# Mutating a minibinder against a Spirosoma death-on-curing toxin

The target was a type II toxin-antitoxin system death-on-curing family toxin from Spirosoma.

Target sequence: MMGNRRITFADFEALLKFAQEYHRLKDEPIPSLNNDSRGKIESCLSTPFQIFYGAVAFKGLFKKAAALFYYIAKGHPLANGNKRMACITVGFFLFKNHWYIGATNEDLISLARYTANSHAQDKDECMNRIEQVLRECAERMQPSPTND

Starting binder sequence: MSKRELERMVQAHIDGMRRGDADVIFDLAFAMILFTRNALDPDDPEDAELLELLDRLEERLRRVYEEVKRERQ

Predicted starting complex, target first:
């Protein structure tokens, strides 16, 4: 299976700092990145790539993207801003893997809110909905033309 | 990434900001520009040209974002 590029902790930290500084996060203070925050973040970033009983837990790019979105929005690794960071992080994950979220009628922050408020027993349904939305919104990046 | 694809990507996000959550879409587009910029070599003439384009696209993206935020205040 072709390997997918991952979001590293450094990637996440850079995205968080940008969102905080550039947009002056209203009503959301700049979180302190301590040992507890880092561990929670690293868990959210690594879980989509887990191998469970010898099998890939989330098969394919968009299932991994949905898991990433789900665990950030629901797992609450930050004191604040988890919904926004779920959107930004999943979008950047797709971008690193040659997709970008194009024009969409779906409100991603509303999807993150739905995810955060969902019941754990509905996890599979929630992840399937996230995957469907991401597949509908994503556009494949065109490589540089070499012929044509 | 070609000049055409970069312009298309930024335009898609401009259109998205006008229809959706401008804050999230702007953050995403800016992160994509930053990532692209970091992958380019300013000493390579073709990459230097793309870097100049990215500067103009970022300015356009920011201008639209501020316009949308002002209109929704």
């Amino acid at each position: 299976m072709m390997g997918n590029r991952r979001i590293t902790f450094a990637d996440f930290e850079a995205l968080l700092k940008f969102a905080q500084e550039y947009h002056r996060l209203k009503d959301e203070p700049i979180p302190s990145l301590n040992n507890d925050s880092r561990g929670k973040i690293e868990s959210c970033l690594s879980t989509p790539f887990q191998i469970f009983y010898g099998a890939v837990a989330f098969k394919g790019l968009f299932k991994k993207a949905a898991a990433l979105f789900y665990y950030i929005a629901k797992g609450h690794p930050l004191a604040n801003g988890n919904k926004r960071m779920a959107c930004i992080t999943v979008g950047f994950f797709l971008f690193k893997n040659h997709w970008y979220i194009g024009a969409t009628n779906e409100d991603l922050i509303s999807l993150a809110r739905y995810t955060a408020n969902s019941h754990a027993q509905d996890k599979d349904e929630c992840m399937n909905r996230i995957e469907q939305v991401l597949r509908e919104c994503a556009e494949r990046m065109q490589p540089s033309p070499t012929n044509d | 990434m070609s000049k055409r694809e970069l312009e298309r990507m930024v335009q898609a996000h401009i259109d998205g900001m006008r229809r959706g959550d401008a804050d999230v879409i702007f953050d995403l587009a800016f992160a994509m520009i930053l990532f692209t910029r970091n992958a380019l070599d300013p000493d390579d003439p073709e990459d230097a040209e793309l870097l100049e384009l990215l500067d103009r696209l970022e300015e356009r993206l920011r201008r639209v974002y501020e316009e949308v935020k002002r209109e929704r205040q």

All structures here were computed, and every gain, loss or tie in binding is a prediction, not a measurement.

## Helices 2 and 3 against the target's helices

Step 1 mutated binder Phe26, in helix 2, to Asp, and the parent sequence was predicted to remain the far better binder. Phe26 had packed against target Tyr22, whereas the variant could not be placed on the target with confidence. A short, charged side chain probably could not replace the contact between aromatic rings.

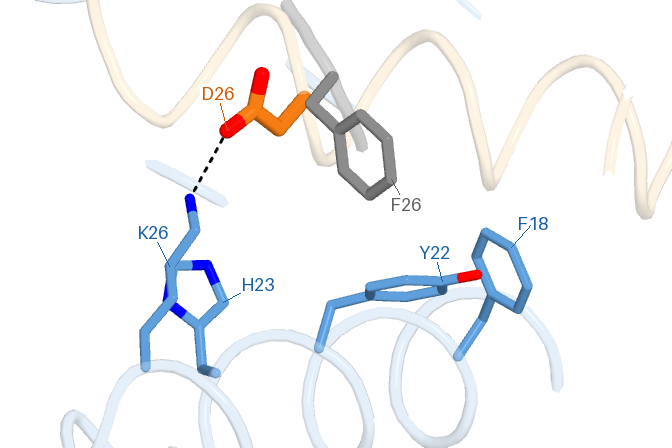
Phe26 to Asp near target Phe18, Tyr22, His23 and Lys26, with the old side chain gray, the new one orange and target residues blue. Each close-up shows one of several predicted models, with close polar atoms joined by dashes; the text counts only contacts that most of the models share.

In step 2, Tyr65 to Arg in binder helix 3 loosened the predicted hold on the target. Tyr65 had both lain against target His23 and hydrogen-bonded to it, and with Arg no reliable binding mode emerged. Arg can donate hydrogen bonds, but its flexible, charged chain may have been a poor substitute for a ring.

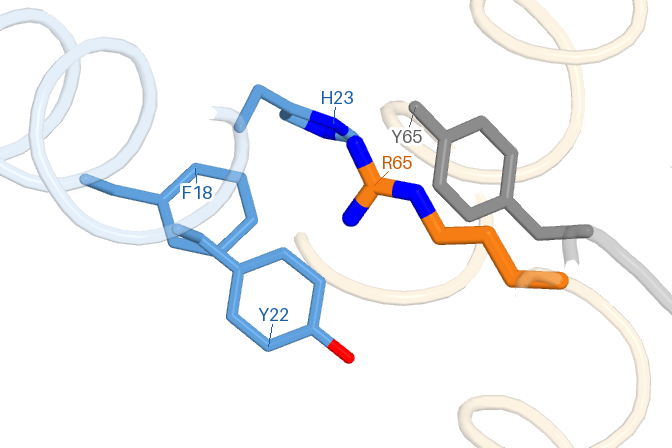
Tyr65 to Arg, laid onto the parent's pose, with target Phe18, Tyr22 and His23.

The step 3 variant, Ala31 to Lys in helix 2, was predicted to lose much of its affinity. Ala31 had only grazed target Leu15 and Phe92, and the Lys variant had no dependable placement. Those light contacts may have marked a tight, nonpolar space with no room for a long, charged side chain.

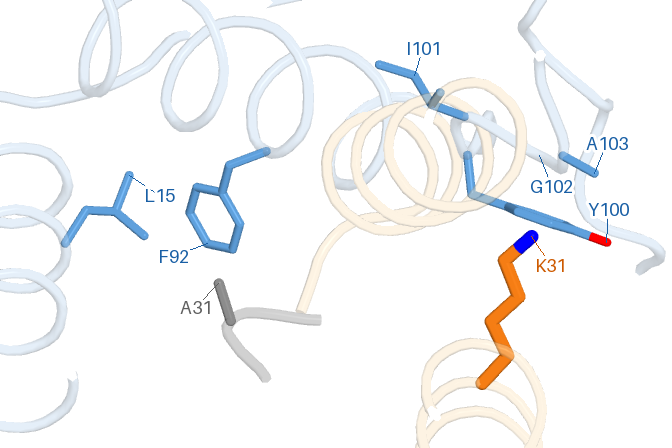
Ala31 to Lys, laid onto the parent's pose, with target Leu15, Phe92 and Tyr100 through Ala103.

Step 4, Tyr65 to Thr, was computed to be strongly affinity-reducing, and the binder's position became uncertain. Thr retained a hydroxyl but was probably too short to reproduce the packing and hydrogen bond of Tyr with target His23.

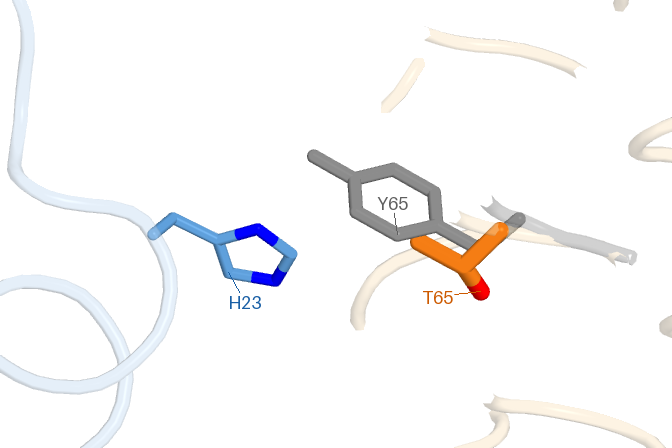
Tyr65 to Thr, laid onto the parent's pose, with target His23.

When introduced in step 5, Arg62 to Glu in helix 3 improved predicted binding. Arg62 had packed on target Tyr22 and formed a hydrogen bond with it, while Glu only brushed that residue. Binder Asp21 also lost its packing on target Ile109. These losses did not explain the gain, though the charge reversal may have contributed. Glu62 was carried forward in the new parent sequence.

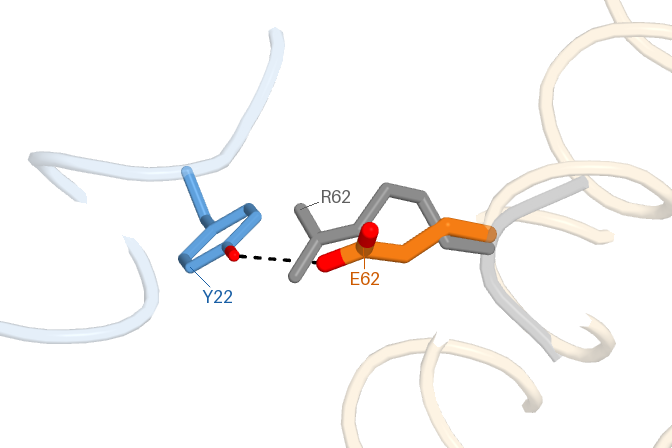
Arg62 to Glu beside target Tyr22.

## The binder's N-terminal end

With Glu5 mutated to Arg in helix 1 for step 6, the parent sequence remained the better binder in the prediction. Glu5 had rested against target Gln142. Arg kept that contact, reached target Met141 and hydrogen-bonded to the Gln142 backbone, while binder Val24 gained packing on target Ile109. The added contacts did not account for the decline, and the positive charge may have been unwelcome here.

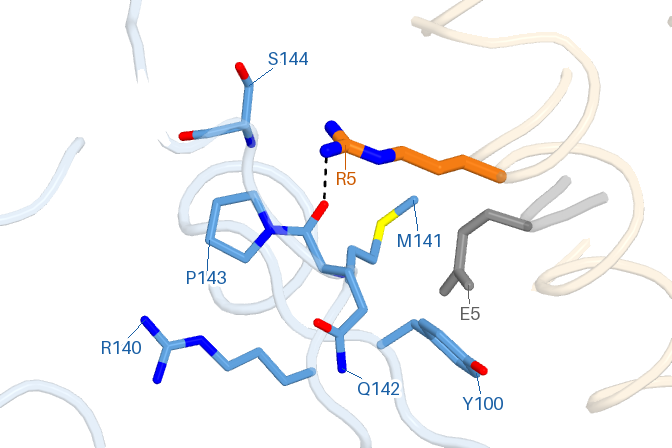
Glu5 to Arg with target Tyr100 and Arg140 through Ser144.

In step 7, Met1 to Ile left the modelled hold about as it was. Met1, in the binder's opening loop, had packed on target Phe95 and Met141, whereas the shorter, branched Ile just reached Met141. This terminal packing apparently contributed little, and the parent kept Met1.

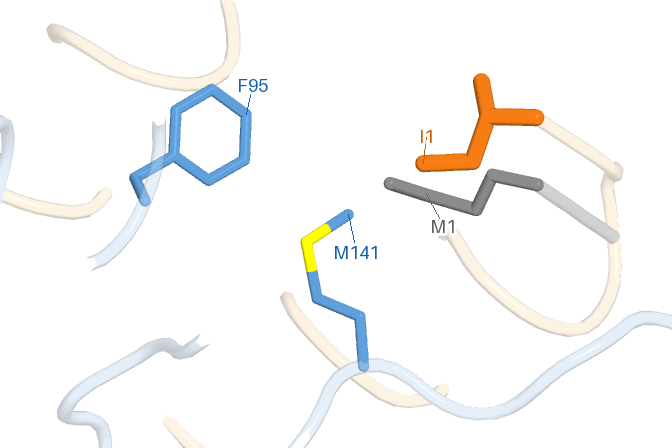
Met1 to Ile with target Phe95 and Met141.

## The target-facing side of helices 2 and 3

The step 8 variant, Ile25 to Thr in helix 2, was predicted to keep roughly the parent's affinity. Ile25 had made only glancing contact with target Gly102, and the smaller, polar Thr made no lasting contact, so there was probably little to lose. Binder Asp21 regained its packing on target Ile109, and binder Met1 came off target Phe95. The mutation was not retained.

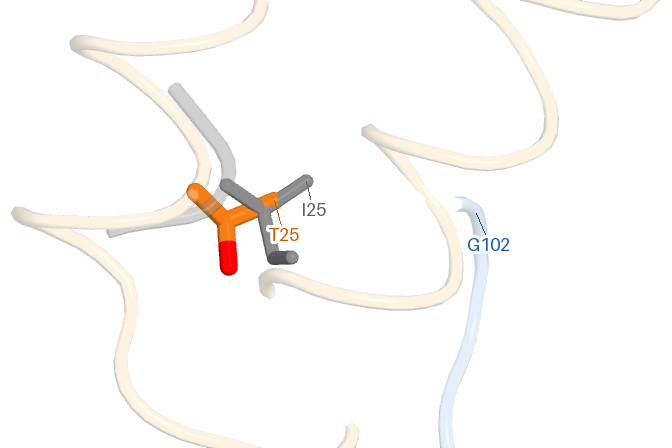
Ile25 to Thr beside target Gly102.

Step 9, Ala31 to Arg, was classed by the prediction as strongly affinity-reducing. The light contact of Ala with target Leu15 and Phe92 gave way to an unresolved binding mode. Together with the Lys variant, this suggested that a long, positive side chain did not fit among these hydrophobic residues, though size and charge could not be separated.

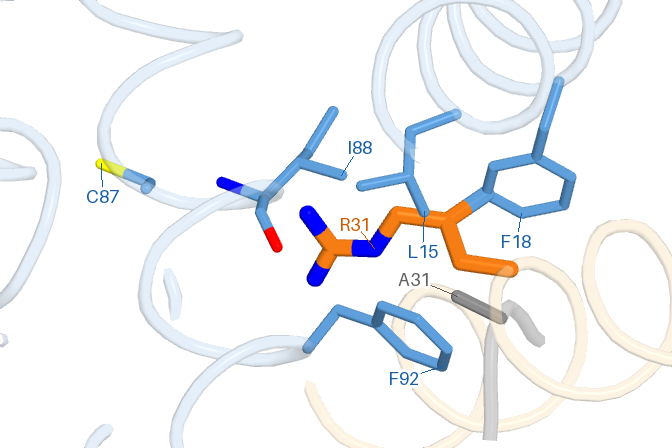
Ala31 to Arg with target Leu15, Phe18, Cys87, Ile88 and Phe92.

When introduced again in step 10, now alongside Glu62, Tyr65 to Arg severely impaired predicted binding. Once more the binder could not be positioned reliably without the Tyr ring and hydroxyl at target His23. The change at position 62 had not made Tyr65 dispensable.

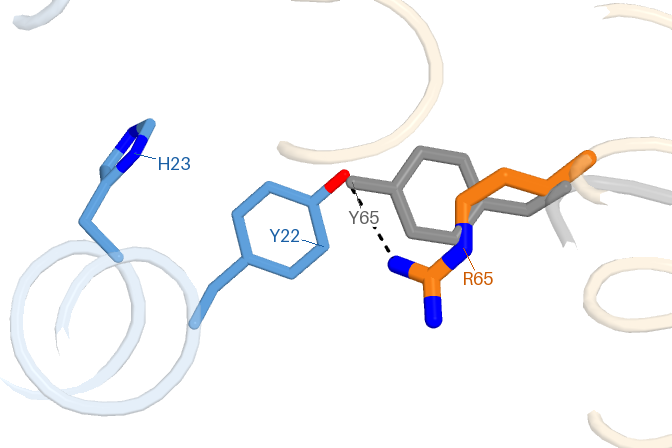
Tyr65 to Arg in the Glu62 background, with target Tyr22 and His23.

Step 11 mutated Asp27, in helix 2, to Trp, and the parent sequence was again modelled as the better binder. Asp27 had nestled against target Phe18, His23 and Ile88 and hydrogen-bonded to His23. The Trp variant gave no trustworthy complex. Despite the nonpolar neighbors, the large ring probably crowded the site while giving up the carboxylate's hydrogen bond.

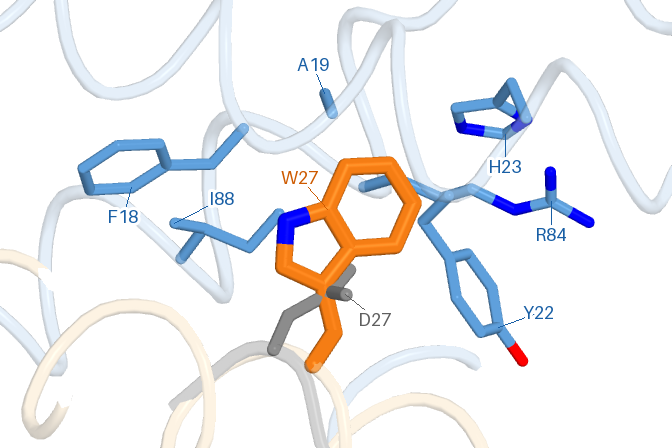
Asp27 to Trp with target Phe18, Ala19, Tyr22, His23, Arg84 and Ile88.

In step 12, Ile25 to Phe tightened the predicted hold. Where Ile had merely skimmed target Gly102, Phe packed against target Ile101 and Leu108, plausibly filling a hydrophobic space that neither Ile nor Thr reached. Binder Asp23 also gained a salt bridge with target Arg84. Meanwhile, binder Met1 left target Phe95, and binder His13 lost its hydrogen bond to the backbone of target Ile101. Phe25 joined the parent sequence.

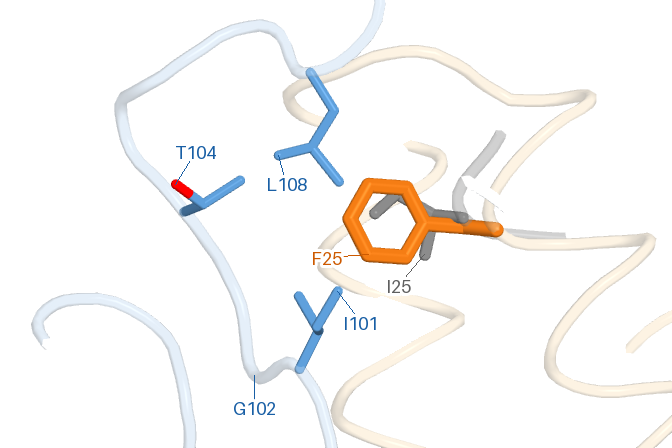
Ile25 to Phe with target Ile101, Gly102, Thr104 and Leu108.

The step 13 variant, Met32 to Gln in helix 2, was predicted to gain affinity. Met32 had packed on target Phe95, and Gln lay against both Phe92 and Phe95. An uncharged amide can rest against aromatic rings while tolerating water, which may have suited this spot. Binder Met1 recovered its contact with target Phe95, and binder Tyr65 stopped packing on target His23. Gln32 was carried forward with Glu62 and Phe25.

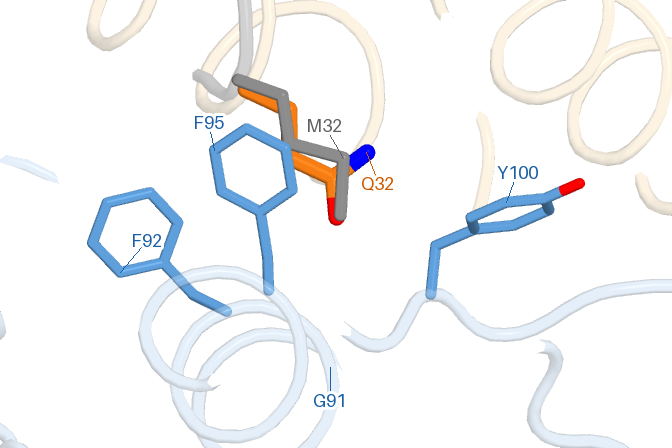
Met32 to Gln with target Gly91, Phe92, Phe95 and Tyr100.

Step 14, Phe26 to Pro, was computed to be affinity-reducing. The packing on target Tyr22 disappeared, Pro found no stable partner, and the binder shifted. Binder Met9 left target Phe95, and binder Ala12 and His13 left target Tyr100. In exchange, binder Met1, Ala12 and His13 met target Tyr100, Ala103 and the Ile101 backbone, respectively. As with Asp, losing the ring was the likely cost, and Pro may also have disturbed helix 2.

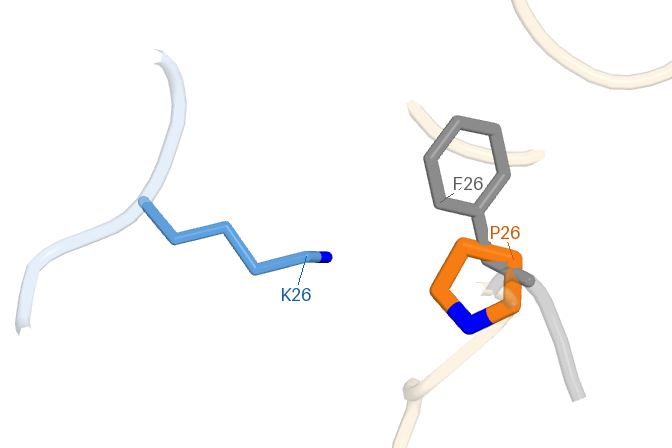
Phe26 to Pro, with the old binder laid onto the new pose, near target Lys26.

## Around target Tyr100, Ile101 and Gln142

When introduced in step 15, Ala12 to Val in helix 1 impaired predicted binding. Ala12 had sat snugly on target Tyr100, while Val made only faint contact with target Tyr100, Ile101, Gly102 and Glu139. Binder His13 lost its packing on target Tyr100, as did binder Met1 on target Phe95. The branched side chain may have propped helix 1 away from the surface.

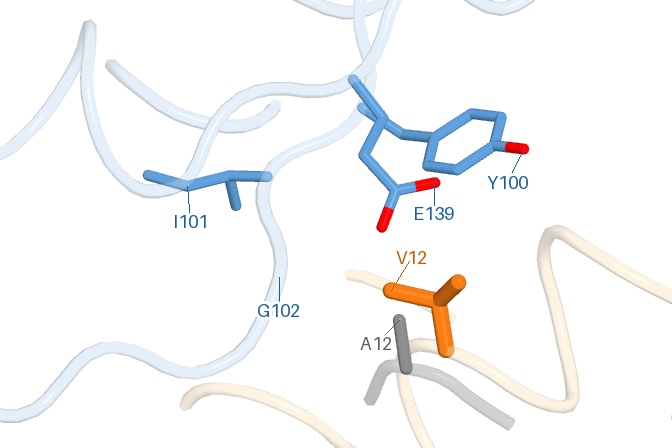
Ala12 to Val with target Tyr100, Ile101, Gly102 and Glu139.

With Val24 mutated to Trp in helix 2 for step 16, the parent sequence was predicted to bind far better. Val24 had packed on target Cys87 and Ile109. Trp kept Cys87 but traded Ile109 for Ile101 and Leu108. Binder Phe25 lost target Ile101, and binder Leu28 moved from target Phe92 to Ile101. Binder Asp27 gained a salt bridge with target Arg84, and binder Phe35 reached target Leu15, but these did not compensate. The bulky ring probably displaced neighbors that already fitted well.

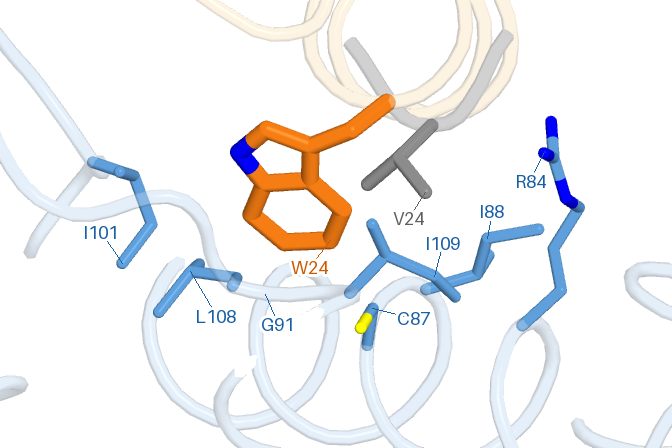
Val24 to Trp with target Arg84, Cys87, Ile88, Gly91, Ile101, Leu108 and Ile109.

In step 17, Glu5 to Ile left the predicted hold essentially unchanged. Glu5 had packed on target Gln142 and, in this parent, hydrogen-bonded to its backbone. Ile exchanged that bond for packing along target Met141, Gln142 and Pro143, while binder Met1 lost target Phe95. The negative charge therefore seemed unnecessary, even though Arg had fared worse. The parent kept Glu5.

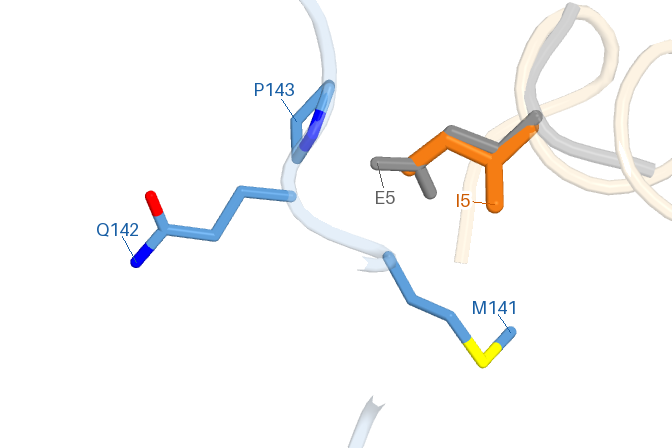
Glu5 to Ile with target Met141, Gln142 and Pro143.

## What the target wanted from a binder

The best design came from step 13 and carried Ile25 to Phe, Met32 to Gln and Arg62 to Glu. It was predicted to bind far better than the starting sequence, with a confidently modelled interface.

Best binder sequence: MSKRELERMVQAHIDGMRRGDADVFFDLAFAQILFTRNALDPDDPEDAELLELLDRLEERLERVYEEVKRERQ

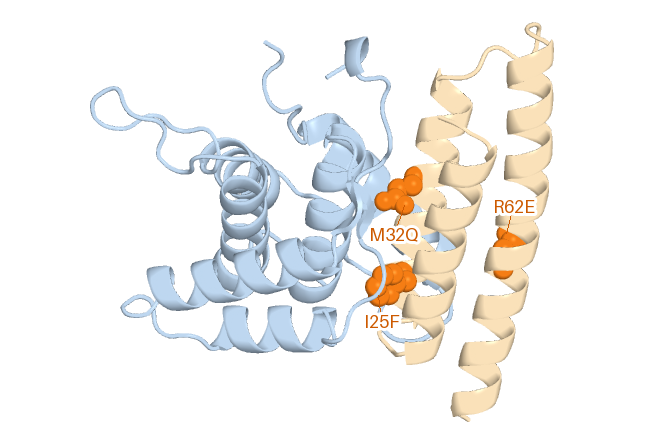
The whole final complex, with the target pale blue, the binder pale orange and the side chains that differ from the start as orange spheres.

The predictions favored an interface centered on binder helix 2, with side chains sized to their sites. They preferred a compact Val24 against target Cys87 and Ile109, aromatic rings at position 25 against target Ile101 and position 26 against target Tyr22, and Asp27 hydrogen-bonded to target His23. Position 31 did best as a small Ala, and position 32 as Gln against target Phe92 and Phe95. Binder Leu28, Phe30 and Phe35 added hydrophobic packing but were never varied.

In helix 1, the predictions favored a small Ala12 on target Tyr100, accompanied by the untested Met9 and His13. Positions 1 and 5 both tolerated Ile. In helix 3, Glu was preferred to Arg at position 62, and Tyr65 outperformed both replacements, although it was not among the best design's main contacts.

The changes to avoid, by these predictions, were long positive side chains at 5, 31 and 65, extra bulk at 12, 24 and 27, and loss of the rings at 26 and 65. New contacts alone did not mean stronger predicted binding, and added bulk helped only at position 25, where there appeared to be hydrophobic space to fill.